The target was a type II toxin-antitoxin system VapC family toxin from Planctomycetota.

Target sequence: MFLLDTDHLGILQDRVQPECQRLLARITRFPATAFYVSIVSFHEQIMGWNAYLNRARAITGVVSAYQMFQDILSDFVAMQVLPFDDAAGNQFETLRRQRVRVGTMDLRIASIALVHNFTVLTRNLVDFARVPGLAAEDWARS

Starting minibinder sequence: MELIVRFYRGRFKPAAAQLEARGMSEKVRELTRVFEEIEASAKDAQEANEKFHDFMKAIRELLASQ

The two are predicted to dock like this:
Amino acid sequence: MFLLDTDHLGILQDRVQPECQRLLARITRFPATAFYVSIVSFHEQIMGWNAYLNRARAITGVVSAYQMFQDILSDFVAMQVLPFDDAAGNQFETLRRQRVRVGTMDLRIASIALVHNFTVLTRNLVDFARVPGLAAEDWARS
Amino acid sequence: MELIVRFYRGRFKPAAAQLEARGMSEKVRELTRVFEEIEASAKDAQEANEKFHDFMKAIRELLASQ
């Protein structure tokens, strides 16, 4: 089972080439039910478009930002979304006590993946490699 | 293929609902048939991704024009 990090999800959503082609080639070897996203990635994408919204100077920018919120909502409704629940919270606190030096959002994603024993799909292999017991792979590279 | 179809069905469903709300039920039936034809005829995930993207772009343009 695989958990898409925010960057891999973004590659699919935005069709970032050539990365999207490479990612699709690997994804299609598995059933759709093998792939998950987390509520943390939803949070990250909303934060990004909220920052865009706050900087909009014209109404067309406001309209675009709300369209992106709606698209993000639709995309996550269509996917298998893992929560950041009590088990993930406990895992996160354990990793913090171990002084795992990664960004807070990545550590939350890693905690969810560890609870479920999922492999994280990410462009950020260096940071996720710092998480003890976590499997991580980059499916967007050649 | 299945993940790409699931993703685009998720985007199509709310767009179809908006067209239904505008009284365009016959257009929705036509578009649903086109969606199914793309799903059935695409030779690989890359072709499906391209065809569904173009399909959704046309629908977004239709919604914006009315």

All structures and effects on binding described here were computed rather than measured.

## Design 1: G10E

After the replacement G10E, the predicted interface with the target was far less stable. G10, in the binder's first helix, had only grazed target S74 and A78. Glutamate added bulk and negative charge there, but the variant could not be placed reliably on the target, and the sparse original contacts did not explain why. The starting design remained the template for further replacements.

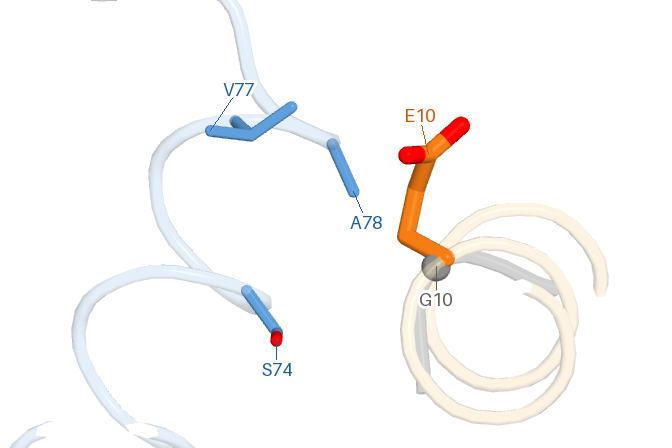
G10E overlaid on the template's pose near target S74, V77 and A78, with the old side chain gray, the new one orange and target residues blue. In every panel, a dashed line is a polar contact in that particular model; the text follows the consensus of the predictions, so the two can differ.

## Design 2: R60V

For R60V, the computed verdict on binding was strongly unfavorable. R60, in the binder's third helix, had formed a salt bridge with target D71. Valine is short and uncharged and cannot supply that interaction. No dependable binding pose emerged, suggesting that the charge pair helped anchor this helix.

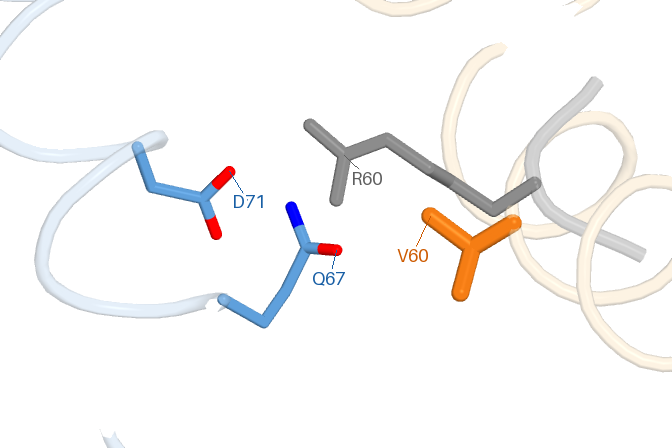
R60V beside target Q67 and D71.

## Design 3: P14L

With the template as the baseline, P14L lowered predicted affinity. P14, in the binder's first helix, had made only marginal contact with target S74, and the variant's position on the target was uncertain. Leucine usually suits a helix better than proline, but its larger hydrophobic side chain may have fitted poorly against this polar patch.

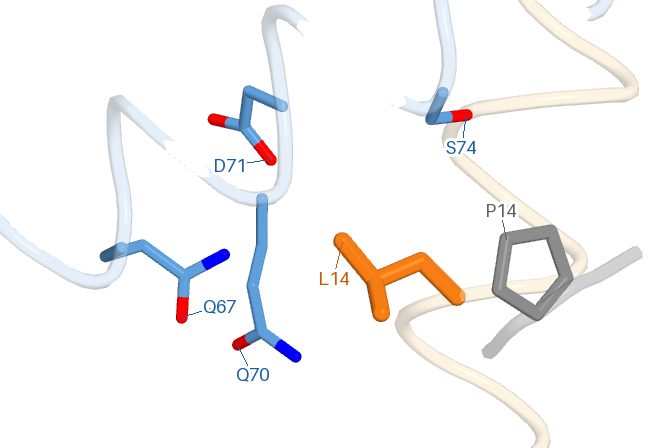
P14L near target Q67, Q70, D71 and S74.

## Design 4: Q46M, R60G

The variant carrying Q46M and R60G was predicted to bind far less tightly than the template. Q46, in the binder's third helix, had lightly touched target Q21 and L24, while R60 had paired with target D71. No reliable pose was found. Glycine removed the charge and tends to destabilize helices, which could account for the result, although the effect of methionine was not isolated.

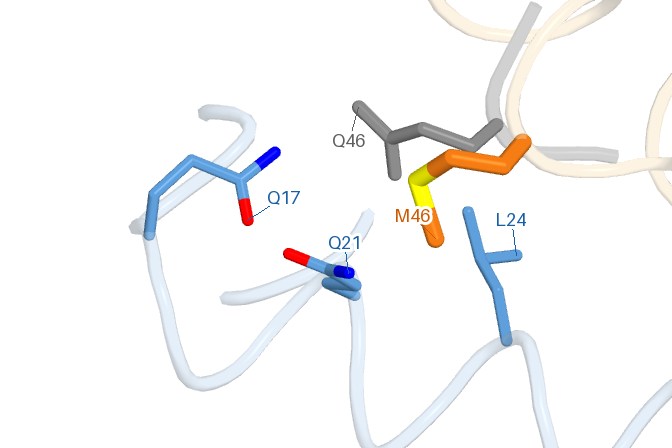
Q46M near target Q17, Q21 and L24.

## Design 5: E2D, R60E

Given E2D and R60E, the design was expected to fall far short of the template in binding. E2, near the start of the binder's first helix, had rested against target A32, and aspartate shortened it while retaining the charge. R60E put an acid where the partner of target D71 had been. Repulsion was a plausible cause, but the two replacements were not separated and the pose was unresolved.

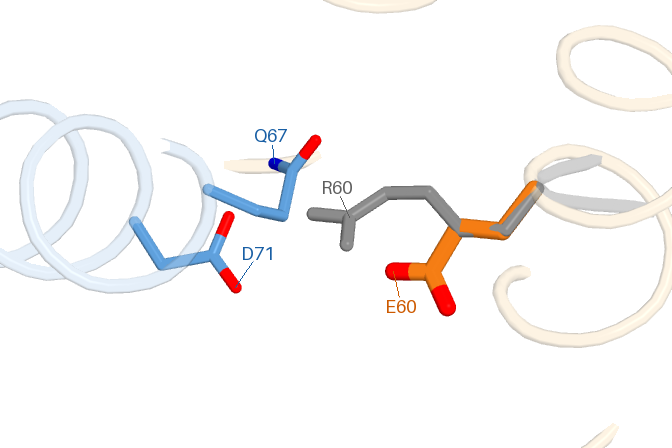
R60E overlaid on the template's pose beside target Q67 and D71.

## Design 6: R11M, R60Y

With R11M and R60Y, the modelled interface was much less stable. R11, in the binder's first helix, had formed a salt bridge with target D75, one helical turn from the D71 engaged by binder R60. Methionine and tyrosine are sizeable but uncharged, and the variant had no well-defined pose. Bulk apparently could not substitute for positive charge along this acidic face.

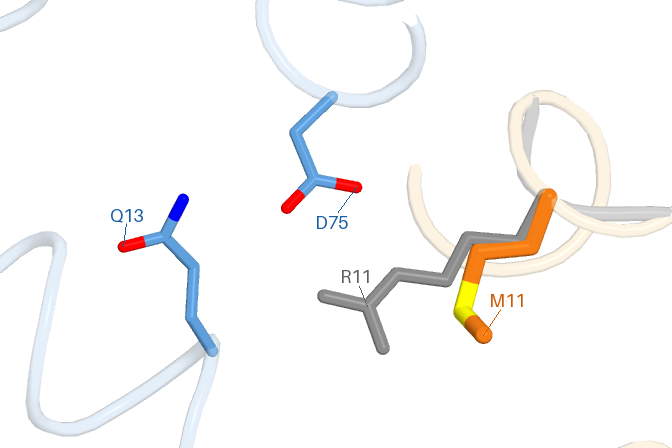
R11M overlaid on the template's pose near target Q13 and D75.

## Design 7: E2Q, R11S, Q18R

The prediction for E2Q, R11S and Q18R together was highly unfavorable to binding. In the template, binder E2 had packed against target A32, R11 had paired with target D75, and Q18 had brushed target Q70. Serine lacks the reach and charge for that salt bridge, and an arginine farther along the first helix did not rescue the design. With no trustworthy pose, the share of each replacement remained unknown.

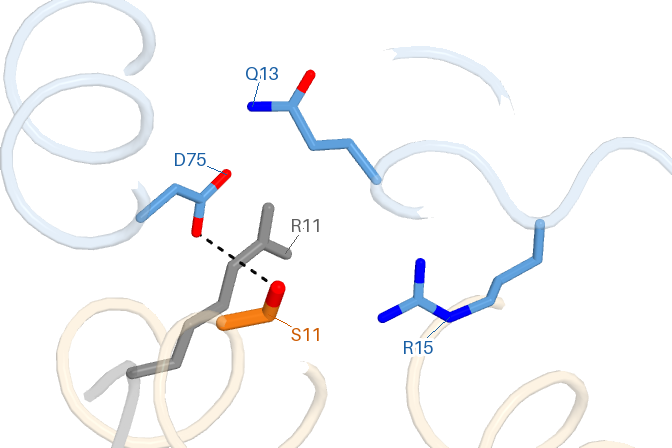
R11S near target Q13, R15 and D75.

## Design 8: L3F, F7D, E50D

Relative to the template, L3F, F7D and E50D sharply reduced computed affinity. Binder L3 had packed against target I27 and F35, F7 against target Q13 and D75, and E50, in the third helix, had just reached target R15. The variant could not be positioned with confidence. Phenylalanine may have crowded the leucine site, and aspartate at position 7 may have been repelled by target D75, but neither was tested alone.

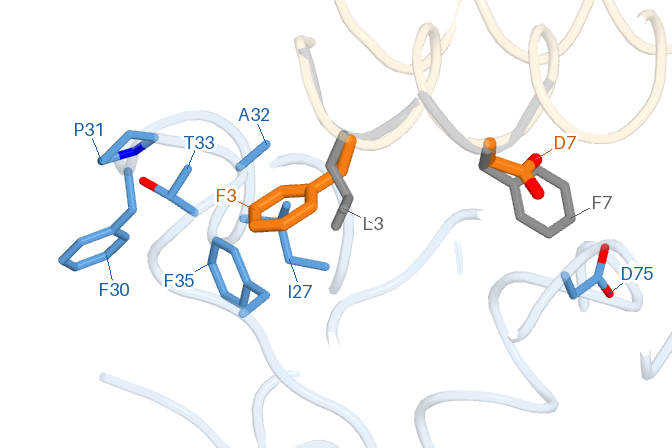
L3F and F7D overlaid on the template's pose near target I27, A32, F35 and D75.

## Design 9: E2M, E50D, R60A

The complex containing E2M, E50D and R60A was predicted to be much weaker than that of the template. The replacements altered the binder residues lying against target A32, beside target R15 and opposite target D71, respectively. No convincing pose was obtained. Loss of the salt bridge with D71 was again a likely contributor, since R60V alone had been enough to cause a comparable decline.

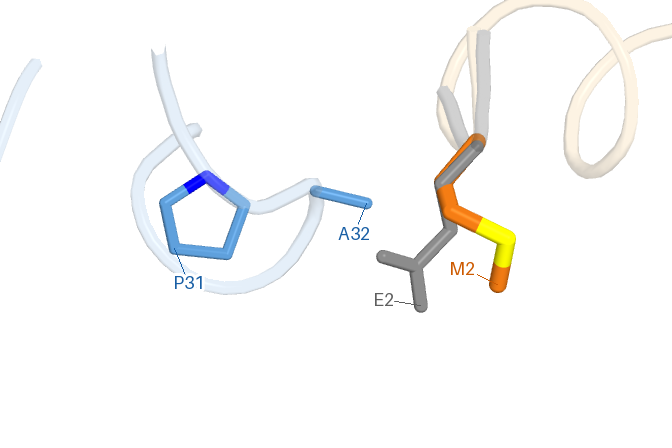
E2M overlaid on the template's pose beside target P31 and A32.

## Design 10: L3G, R6I

With L3G and R6I, the variant was expected to bind far more weakly than the template. Glycine removed the binder side chain that had packed against target I27 and F35. R6, a turn farther along, had only skimmed target A32, T33, A78 and Q80. The pose was uncertain, and lost hydrophobic packing at position 3 was the simpler explanation, although isoleucine may have contributed.

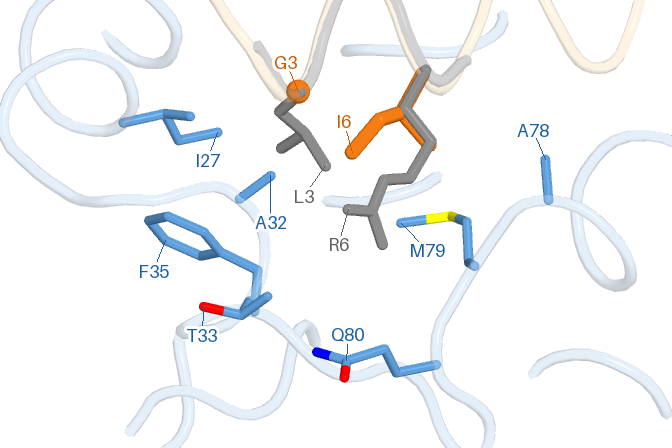
L3G and R6I overlaid on the template's pose near target I27, A32, F35, A78 and Q80.

## Design 11: Y8W

After Y8W, the predicted interface was more stable. Both tyrosine and tryptophan at this position in the binder's first helix made only light contact with R15, in a target loop, so the contacts did not explain the gain. In general, the broader indole ring offers an arginine more surface for stacking and cation–π interaction. Y8W was carried forward in the new template.

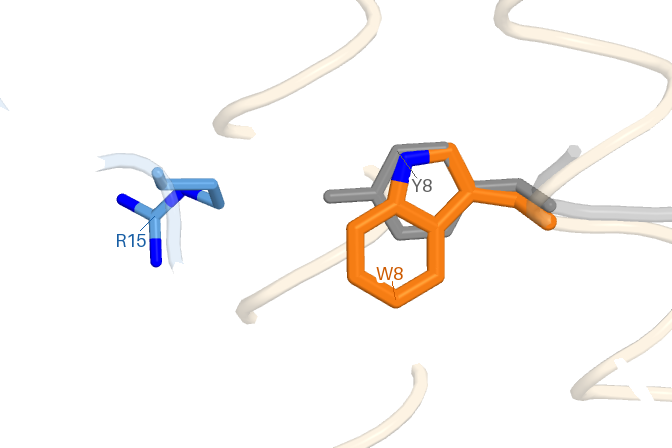
Y8W beside target R15.

## Design 12: L3N

For L3N, the computed verdict on binding was decidedly unfavorable. In the current template, binder L3 had packed against target I27, A32 and F35. Asparagine is similar in size, but its polar amide is poorly suited to such nonpolar neighbors, and no reliable pose remained. This single replacement suggested that position 3 needed hydrophobic character.

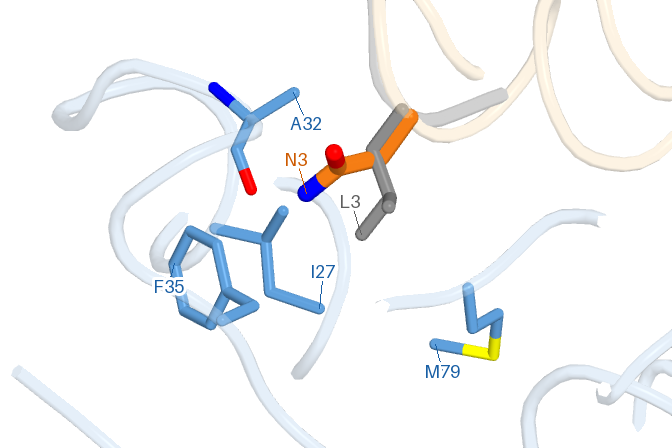
L3N overlaid on the template's pose near target I27, A32, F35 and M79.

## Design 13: R6N, F7M, G10E

Against the template, R6N, F7M and G10E together raised predicted affinity. Binder R6 had hydrogen-bonded to the backbone of target A78, whereas N6 only grazed that residue. F7 had packed against target Q13 and D75, and the more flexible M7 lay against D75 and A78. Where G10 had made little contact, E10 packed against target S74, V77 and A78 and formed a backbone hydrogen bond with S74. Elsewhere, binder L3 lost its packing with target F35, and binder N49 with target L24.

G10E alone had been strongly unfavorable in the starting design, so its effect evidently depended on its surroundings. The slimmer or shorter neighbors may have let the helix settle differently, though no replacement could be credited individually. All three entered the template.

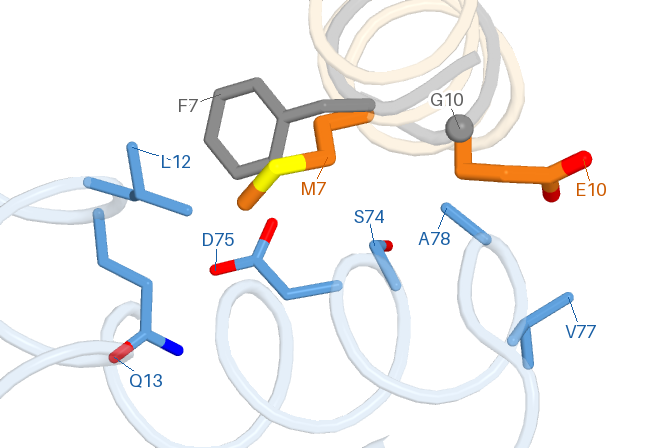
F7M and G10E near target L12, Q13, S74, D75, V77 and A78.

## Design 14: R11K

The R11K variant was predicted to bind much less tightly than the template. Binder R11 by then packed against target D71 and formed salt bridges with both D71 and D75. Lysine preserved the charge, yet the pose became uncertain. Arginine's broad guanidinium group can probably span these carboxylates in a way that lysine's compact amino group cannot.

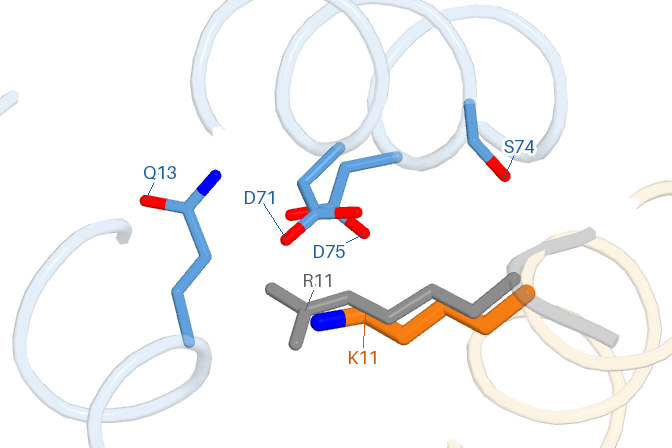
R11K near target Q13, D71, S74 and D75.

## Design 15: R11K, H53Q

Given R11K and H53Q, the design was expected to trail the template by a wide margin in binding. It lost the arginine linking target D71 and D75, along with the histidine ring in the binder's third helix that had packed against target R15. No dependable pose was found. Because R11K alone had fared similarly, the result revealed little about glutamine except that it did not compensate.

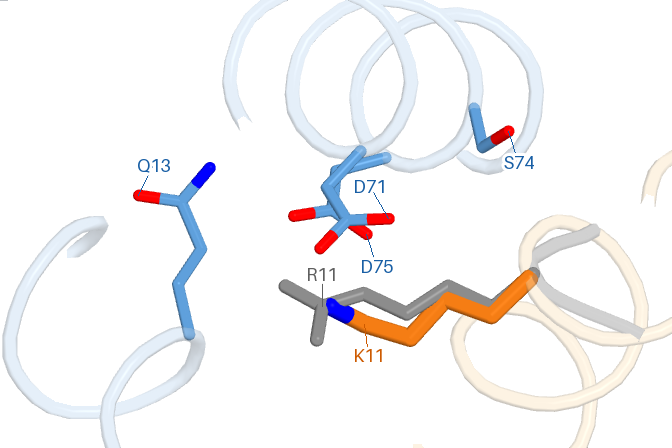
R11K overlaid on the template's pose near target Q13, D71, S74 and D75.

## Design 16: N6W

After N6W, the modelled interface was far less stable. Binder N6 had made only glancing contact with target A78, and the tryptophan variant could not be placed reliably. The long but flexible arginine had been accommodated here earlier, so a large, rigid ring may have obstructed the close approach of the first helix.

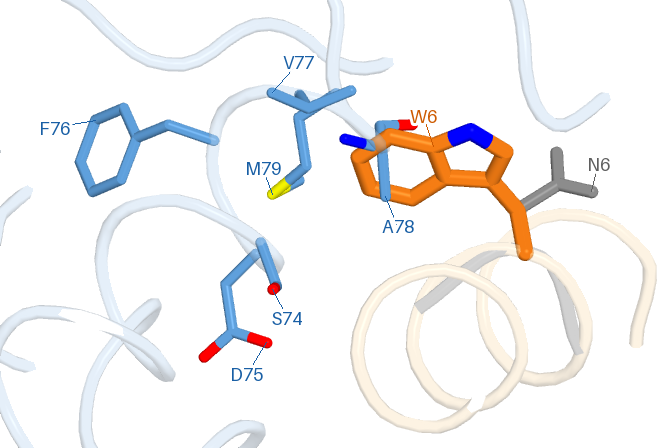
N6W overlaid on the template's pose near target residues S74 to M79.

## Design 17: P14A, N49D

For P14A with N49D, the predicted verdict on binding was favorable. N49, in the binder's third helix, had packed against target R15. D49 kept that contact, added a salt bridge with R15 and packed against target L24. Binder A14, like the proline before it, only brushed target Q70 and S74. Elsewhere, binder L3 regained target F35 and M7 gained target L12, while E10 lost its hydrogen bond with target S74.

The new charge pair was a plausible source of the gain, but alanine may also have helped by regularizing the first helix without leucine's bulk. Both replacements were kept in the template.

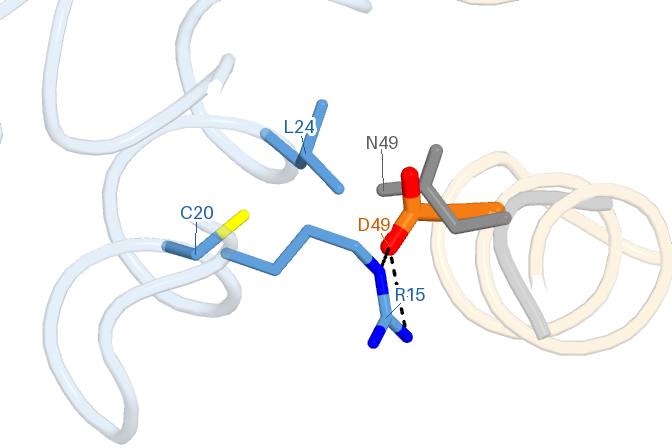
N49D near target R15, C20 and L24.

## Design 18: M1K, Q46T, M56L

With the template as the baseline, M1K, Q46T and M56L greatly lowered predicted affinity. Binder Q46 had packed against target Q21, whereas the shorter T46 only skimmed Q21 and L24. At the binder's N terminus, lysine grazed target T28 as methionine had, and neither residue at position 56 touched the target consistently. Binder M7 also lost its packing with target L12. These modest changes did not fully explain so large a decline.

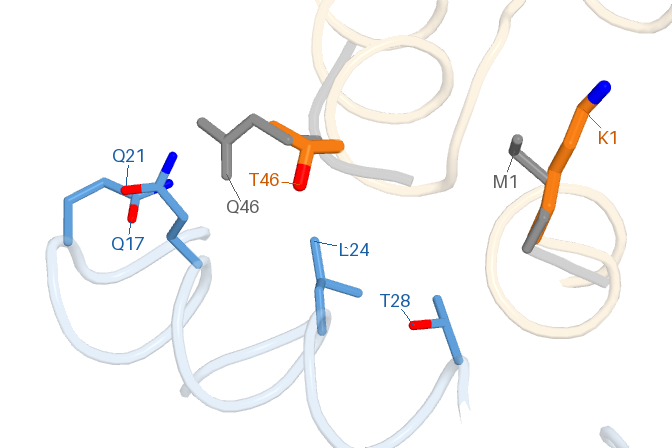
Q46T and M1K near target Q17, Q21, L24 and T28.

## Design 19: E10K, R11T, R60F

The complex with E10K, R11T and R60F was computed to be far weaker than that of the template. E10K reversed the charge of the binder residue packed against target S74, V77 and A78, while the other replacements removed the arginines paired with target D71 and D75. No reliable pose emerged. Loss of those salt bridges probably sufficed, leaving the effect of lysine undetermined.

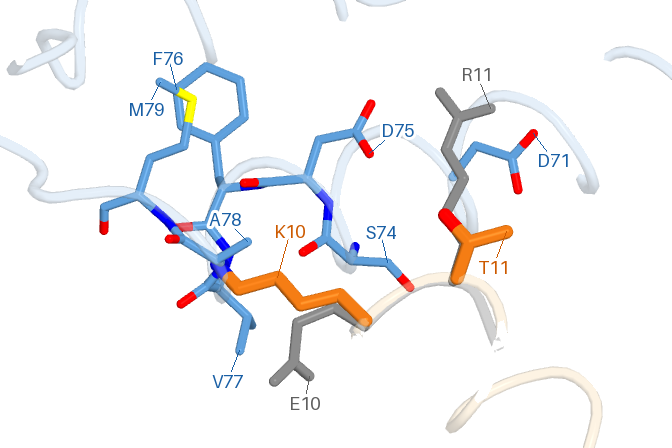
E10K and R11T overlaid on the template's pose near target D71, S74, D75, V77 and A78.

## Final design and target preferences

Design 17 was the best overall, carrying R6N, F7M, Y8W, G10E, P14A and N49D. It had a confidently modelled interface and was predicted to bind far better than the starting design.

Final sequence: MELIVNMWRERFKAAAAQLEARGMSEKVRELTRVFEEIEASAKDAQEADEKFHDFMKAIRELLASQ

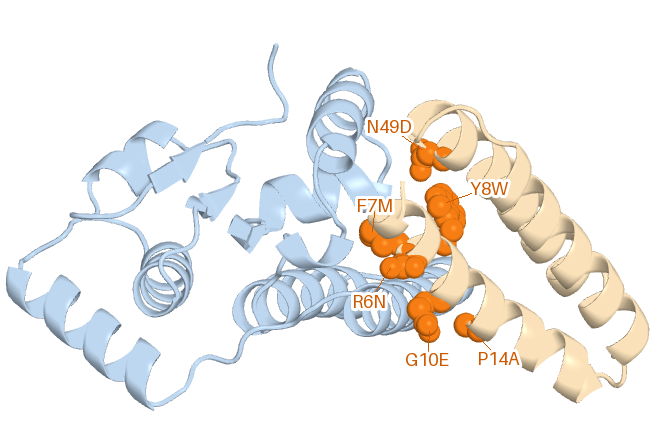
The final complex, with the target pale blue, the binder pale orange and side chains that differ from the start shown as orange spheres.

The predictions favored arginine at binder positions 11 and 60, facing the acidic target residues D71 and D75. Every design that replaced either fared far worse, even with lysine at position 11. Around target R15, they favored an acid at position 49 and tryptophan at position 8, which packed against R15 in the final model, as did the retained H53.

Hydrophobic packing was supplied by binder L3 against target I27 and F35, I4 against target L24, and M7 against target L12 and D75. Binder E10 lay along target S74, V77 and A78, but was favored only in the design that also introduced N6 and M7, with W8 already present. Binder E2 and Q46 contacted target A32 and Q21, respectively, though their importance was never isolated.

The predictions thus argued against removing either arginine, making position 3 polar, or placing tryptophan at position 6 or leucine at position 14. They favored a binder that kept its leucine against the nonpolar patch and met the target's charged residues with opposite charges of suitable shape and reach.